# Mutations in a minibinder against Corynebacterium HPr

The target, the phosphocarrier protein HPr from Corynebacterium: MASKTVKVGSTVGLHARPATVIADAAGEYDDEILLTLVGGDDDDETDAASSLMIMAMGAEFGDEVVVTSDNAEAVEAIAALIAKNLDDE

The starting design, a 65-residue minibinder: SDEEIKAIINNIKERALGGEDPEAALKELLRIADAKAAQGIPEEVLDMFIALARLLKRMIKAARQ

Here is the predicted structure of the unmutated complex.
Amino acid sequence: MASKTVKVGSTVGLHARPATVIADAAGEYDDEILLTLVGGDDDDETDAASSLMIMAMGAEFGDEVVVTSDNAEAVEAIAALIAKNLDDE
Amino acid sequence: SDEEIKAIINNIKERALGGEDPEAALKELLRIADAKAAQGIPEEVLDMFIALARLLKRMIKAARQ
């Protein structure tokens, strides 16, 4: 099991378009990928393959998110997307 | 139609409040949201999806305590 903590790079937060980009990328992996908002409830794990749940997580610009998976490559890839500014409207 | 989707969302909410497994309700909600994502979701409908998803997560957490 691998994990990595990153700051949300999308200035609008992990909303519609950033959430969709992350979910599509996470869905390419067979492994479960979970997101946890630092400062939130530790039990509130979010399926990275679900854009609705990413939006529901409520992560805003600069918030820290922990990416967890048995697949270390997936952890690095999803963490990189979260850290990127995906605010393309 | 947007009204049909709103009715489905409300139905899922009522069923979960009436005792249906909130984890199953959340899975159903996510399936519907994924199906509608390709068609574009009006902001009002998207807000309803998000609000219910947050409610269901709280219910799941409460049930596990």

The site centres on a hydrophobic, helical patch of the target made of L52, M53, M55 and A56, with the acidic loop residues D41 and D44 alongside. The starting binder covers the patch with L26, L29 and L30 from its second helix and L46, F49, I50, A53 and R54 from its third. Binder K57 and K61 reach toward the loop.

Every structure here is modelled, and each mutation's effect on binding is computed rather than measured. Each candidate is made from, and compared with, the current lead, meaning the best design so far.

## L30Y

L30Y, in binder helix 2, is predicted to diminish binding. The leucine rests against target L52 and M53, whereas the tyrosine candidate cannot be placed reliably on the target. The ring may be too bulky for this space. The starting design remains the current lead.

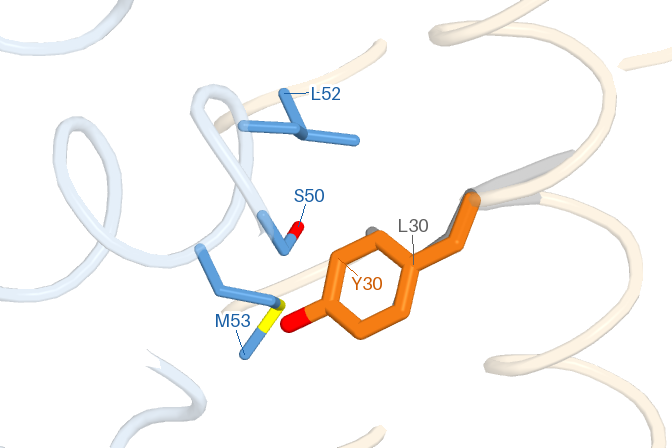
L30Y laid onto the earlier design's pose, with the old side chain in gray, the new one in orange and target S50, L52 and M53 in blue. Dashes in these pictures mark polar contacts in a single prediction; the text goes by what most predictions agree on, which may be fewer bonds.

## A37I

A37I, further along helix 2, is predicted to boost binding greatly. Alanine makes no lasting contact, but isoleucine reaches target L52, probably burying more of that hydrophobic side chain. Binder E43 also gains a hydrogen bond to target H15, while binder K57 loses one to target T46. This candidate becomes the current lead.

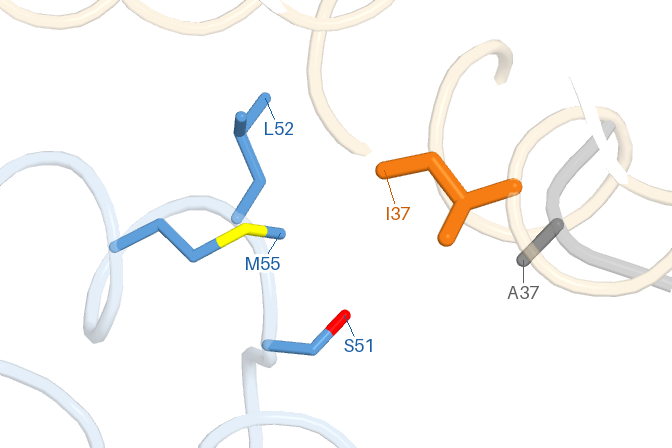
A37I beside target S51, L52 and M55.

## I50M

For I50M, in helix 3, the predicted effect is strongly negative. Isoleucine lies against target M55, and methionine touches both M55 and A56. Binder K57 gains contacts with target D44 and T46, but binder E43 loses its bond to target H15. Isoleucine's compact, branched shape may matter more than extra reach, and it stays.

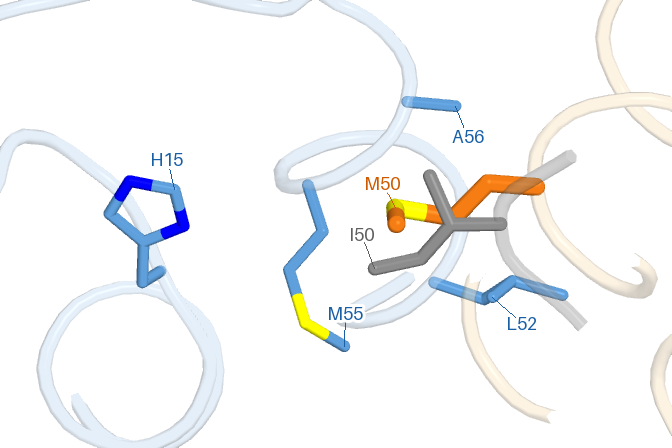
I50M with target H15, L52, M55 and A56.

## R64N

R64N is predicted to be harmless, with no clear benefit. Neither side chain engages the target consistently from this spot at the end of helix 3, which likely explains the indifference. The mutation is not kept.

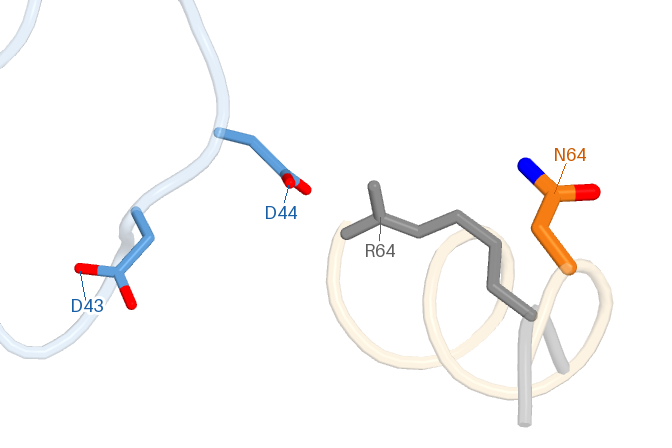
R64N shown with target D43 and D44.

## R54T and R64K

With R54T and R64K together in helix 3, the candidate is predicted to bind more weakly. Binder R54 lies against target A56 and hydrogen-bonds to the backbone of M55 and A56, whereas threonine only grazes A56. Binder position 64 still has no stable contact. Binder A33 also loses target L52, and binder E43 loses target H15. Neither mutation is tested alone, so the cost belongs to the pair, and both are dropped.

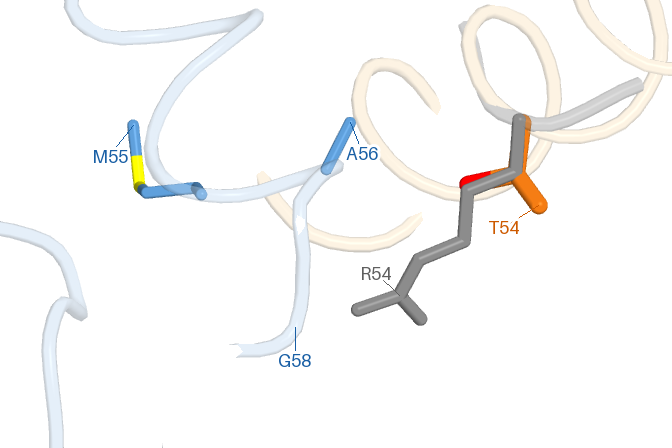
R54T near target M55, A56 and G58.

## A53M

A53M, in helix 3, is predicted to be harmful. The binder's alanine sits against target L52, and methionine adds target M53. Binder D34 gains hydrogen bonds to target S51, but binder L29, E43 and I50 lose their contacts with target L52, H15 and M55, respectively. The larger residue may shift the whole fit, so alanine stays.

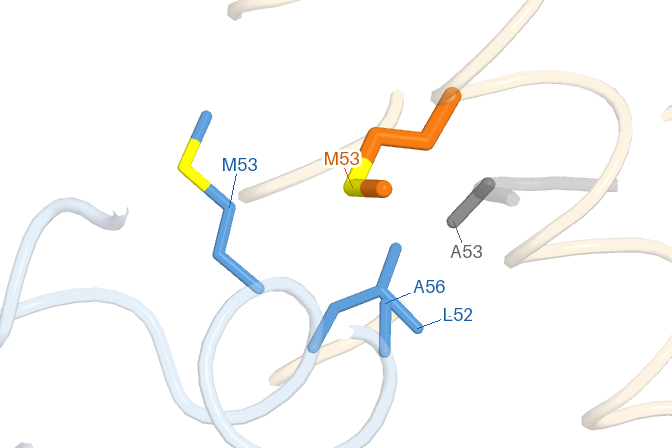
Binder A53M with target L52, M53 and A56.

## I50Y

I50Y is predicted to diminish binding sharply. Isoleucine contacts target M55, but with tyrosine no dependable bound arrangement emerges. Together with I50M, this suggests a space that suits neither a longer chain nor a broad ring. The current lead is unchanged.

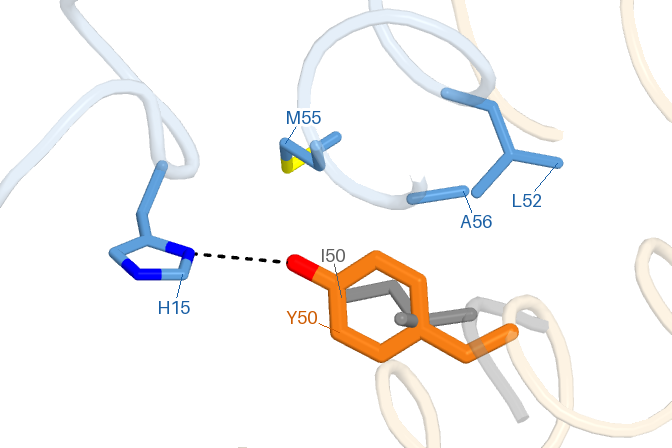
I50Y among target H15, L52, M55 and A56.

## K57I

The predicted effect of K57I, in helix 3, is neutral. Isoleucine keeps the lysine's contact with target M53, suggesting that this contact needs only hydrocarbon. Binder K61 gains a salt bridge to target D44 without a net advantage, and the mutation is not adopted.

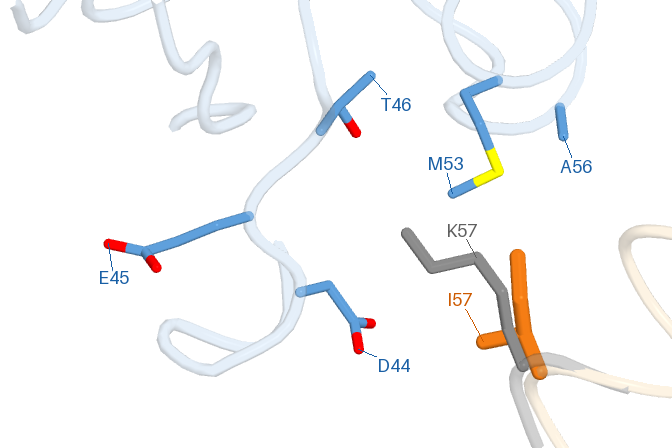
K57I with target D44, E45, T46, M53 and A56.

## K57L

K57L is also predicted to be harmless. Leucine preserves the contact with target M53, and the same salt bridge forms between binder K61 and target D44. The position seems tolerant of different shapes, and the current lead keeps lysine.

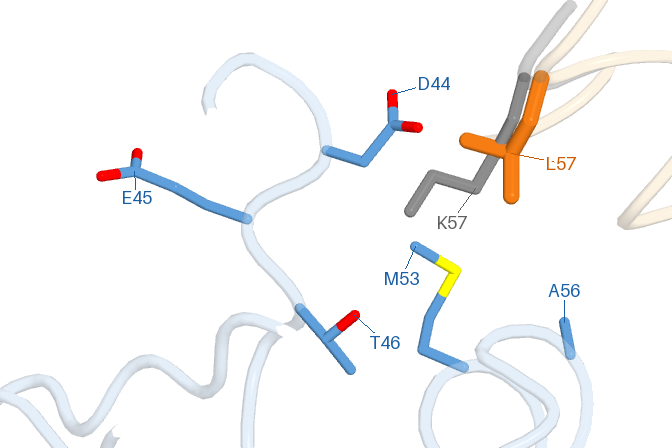
K57L with target D44, E45, T46, M53 and A56.

## A33L

A33L, in helix 2, is predicted to be very harmful. Alanine already touches target L52, and the leucine candidate has no trustworthy placement on the target. There is probably too little room for a larger side chain. The mutation is discarded.

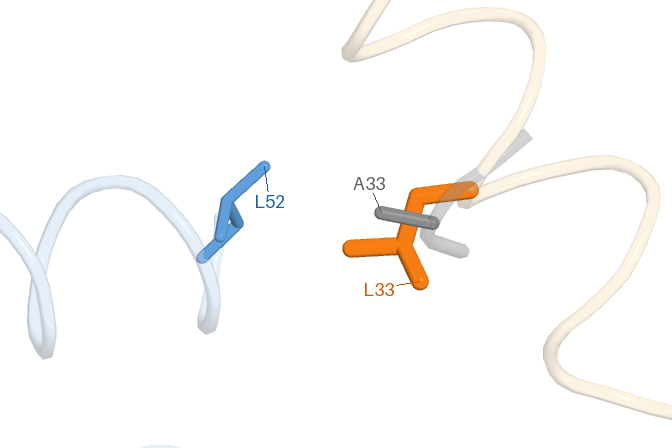
A33L next to target L52.

## L30V and L46I

The candidate carrying L30V in helix 2 and L46I in helix 3 is predicted to bind more tightly. Valine keeps target M53 but gives up L52, while isoleucine preserves the contact with target M55. Binder D34 gains hydrogen bonds to target S50 and the S51 backbone, and binder F49 loses target L52. Helix 2 may settle more favorably against the serines, though neither mutation can be credited alone. Both enter the current lead.

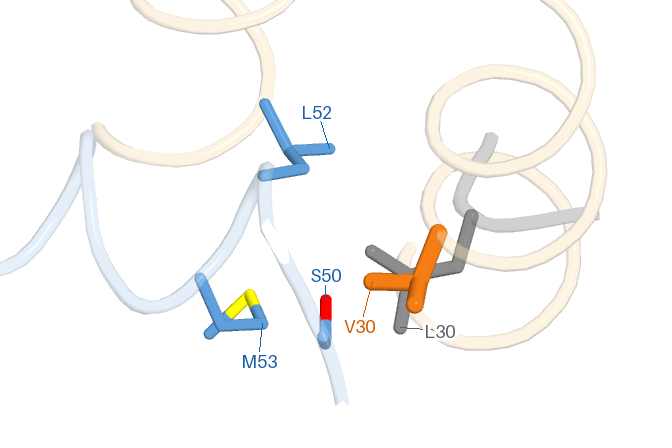
L30V beside target S50, L52 and M53.

## I37N

I37N has a strongly negative predicted effect. Asparagine trades isoleucine's packing against target L52 for a hydrogen bond to target S51. Binder F49 regains target L52, but binder D34 loses its hydrogen bonds to target S51 and the L52 backbone. The new polar contact seems a poor substitute, and isoleucine stays.

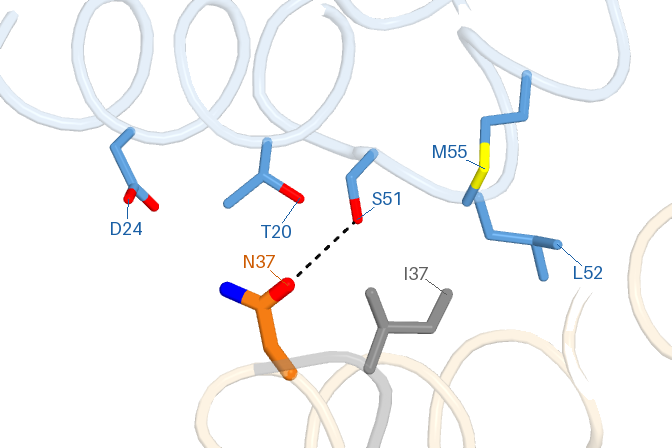
I37N with target T20, D24, S51, L52 and M55.

## R54V

R54V is predicted to leave binding about the same. Valine still rests on target A56 but cannot make arginine's hydrogen bonds to the target backbone. Those bonds appear dispensable in this lead, so their loss is an uncertain explanation for the earlier R54T and R64K result. Arginine is retained.

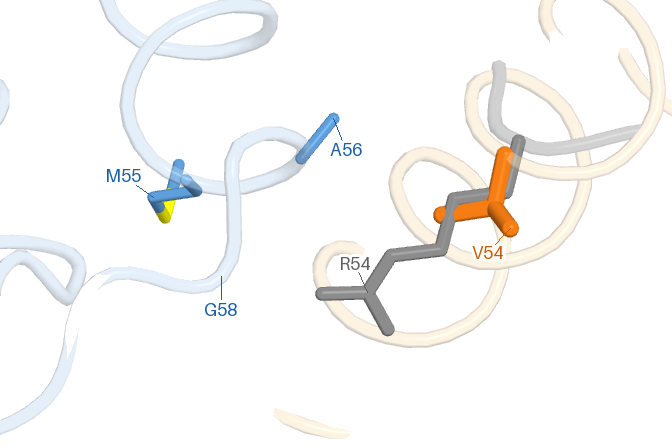
R54V near target M55, A56 and G58.

## A53K

With A53K, the design is predicted to bind more weakly. Lysine keeps target L52 and adds A56, which binder I50 now touches too. However, binder L26 and K57 lose target M53, and binder R54 no longer packs against target A56. As with methionine, a long side chain seems to unsettle its neighbours. Alanine remains.

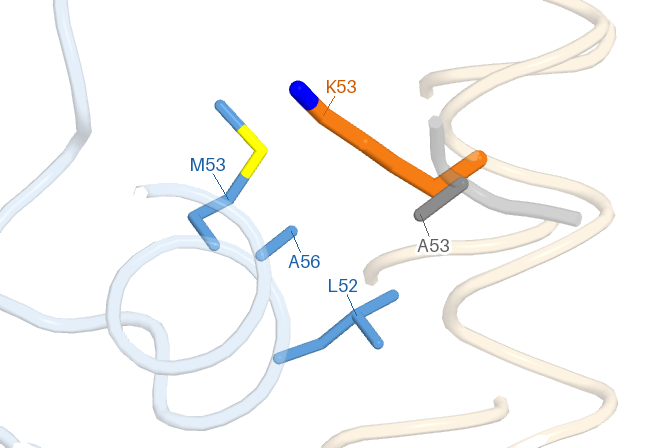
Binder A53K with target L52, M53 and A56.

## I37Q

I37Q is predicted to diminish binding substantially. Glutamine gives up target L52 and finds no regular partner. Binder I50 picks up target A56, but binder D34 loses its packing against target S50 and its hydrogen bonds to S51. A polar amide again appears ill suited here, and the current lead stands.

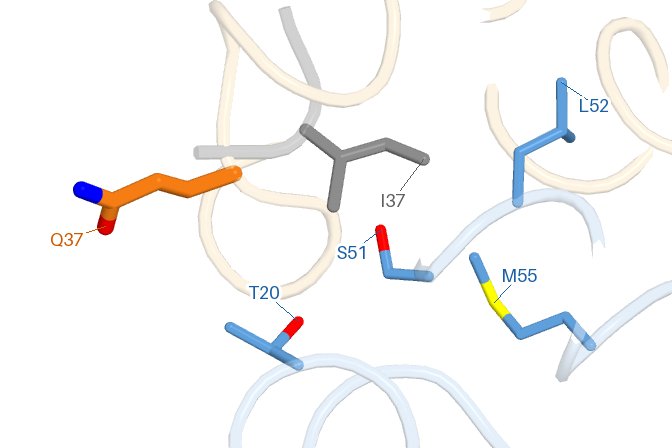
I37Q among target T20, S51, L52 and M55.

## A33G

A33G is predicted to be helpful. Glycine only brushes target L52, where alanine packs against it, but binder F49 now meets that leucine and binder I50 reaches target A56. Glycine usually costs helix stability, yet removing the methyl group may let neighbouring side chains approach more closely. This candidate becomes the current lead.

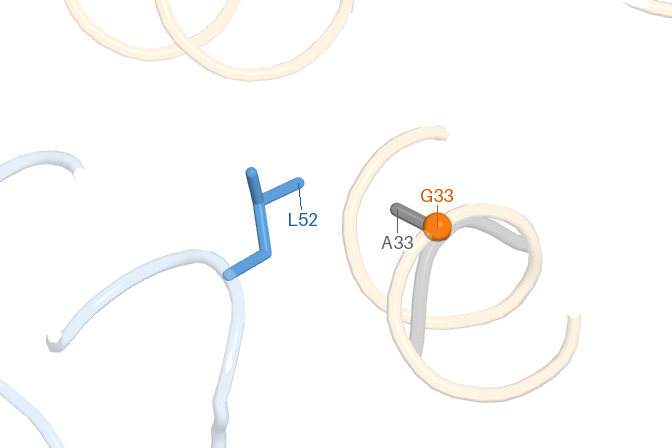
A33G next to target L52.

## I37M

The predicted effect of I37M is negative. In the current lead, isoleucine touches both target L52 and M55, while methionine keeps only M55. Hydrophobicity alone seems insufficient, and all three replacements for isoleucine lose target L52. The mutation is not kept.

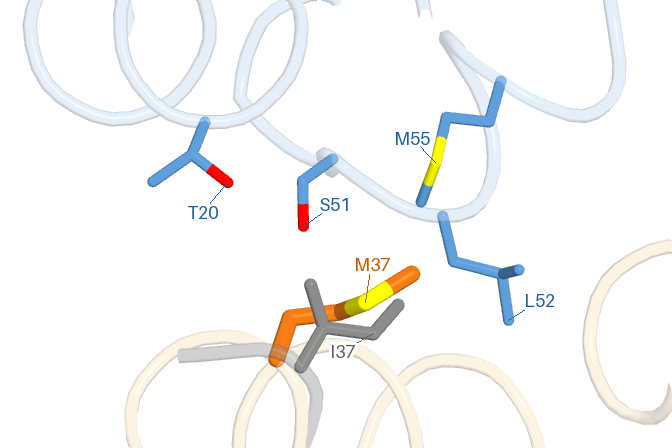
I37M with target T20, S51, L52 and M55.

## The final design

The best design overall carries L30V, A33G, A37I and L46I. It is predicted to bind far more tightly than the start, and its interface is modelled with confidence.

Its sequence: SDEEIKAIINNIKERALGGEDPEAALKELVRIGDAKIAQGIPEEVIDMFIALARLLKRMIKAARQ

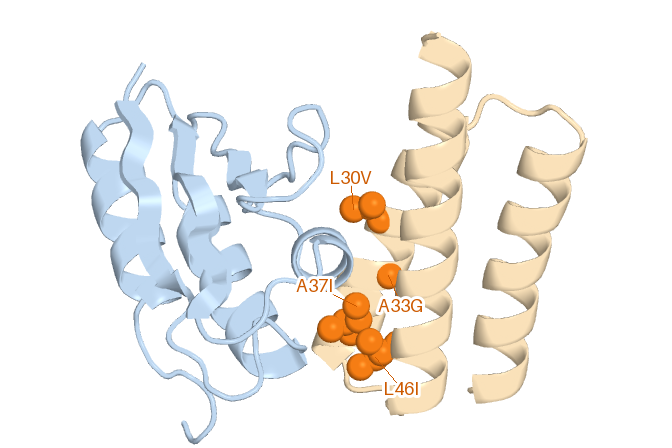
The whole final complex, with the target in pale blue, the binder in pale orange and side chains that differ from the start as orange spheres.

## What this target wants from a binder

The predictions favor a close hydrophobic fit around target L52, M53, M55 and A56. Binder L29, I37, F49 and A53 surround target L52. Binder L26 and V30 cover target M53, while binder I37, I46 and I50 meet target M55. Isoleucine is the preferred residue among those tried at binder positions 37 and 50, and V30 and I46 are supported as a pair. Small residues do best at binder positions 33 and 53, with glycine at the first and alanine at the second.

Around this core, binder D34 hydrogen-bonds to target S50, S51 and the L52 backbone, and binder K57 and K61 form salt bridges with target D44 and D41, respectively. Binder D34 and K61 are never mutated, so their importance is untested. Binder position 54 tolerates valine, 57 accepts isoleucine or leucine, and 64 accepts asparagine.

The predictions argue against added bulk at binder positions 30, 33 and 53, methionine or tyrosine at 50, and methionine or, especially, polar amides at 37.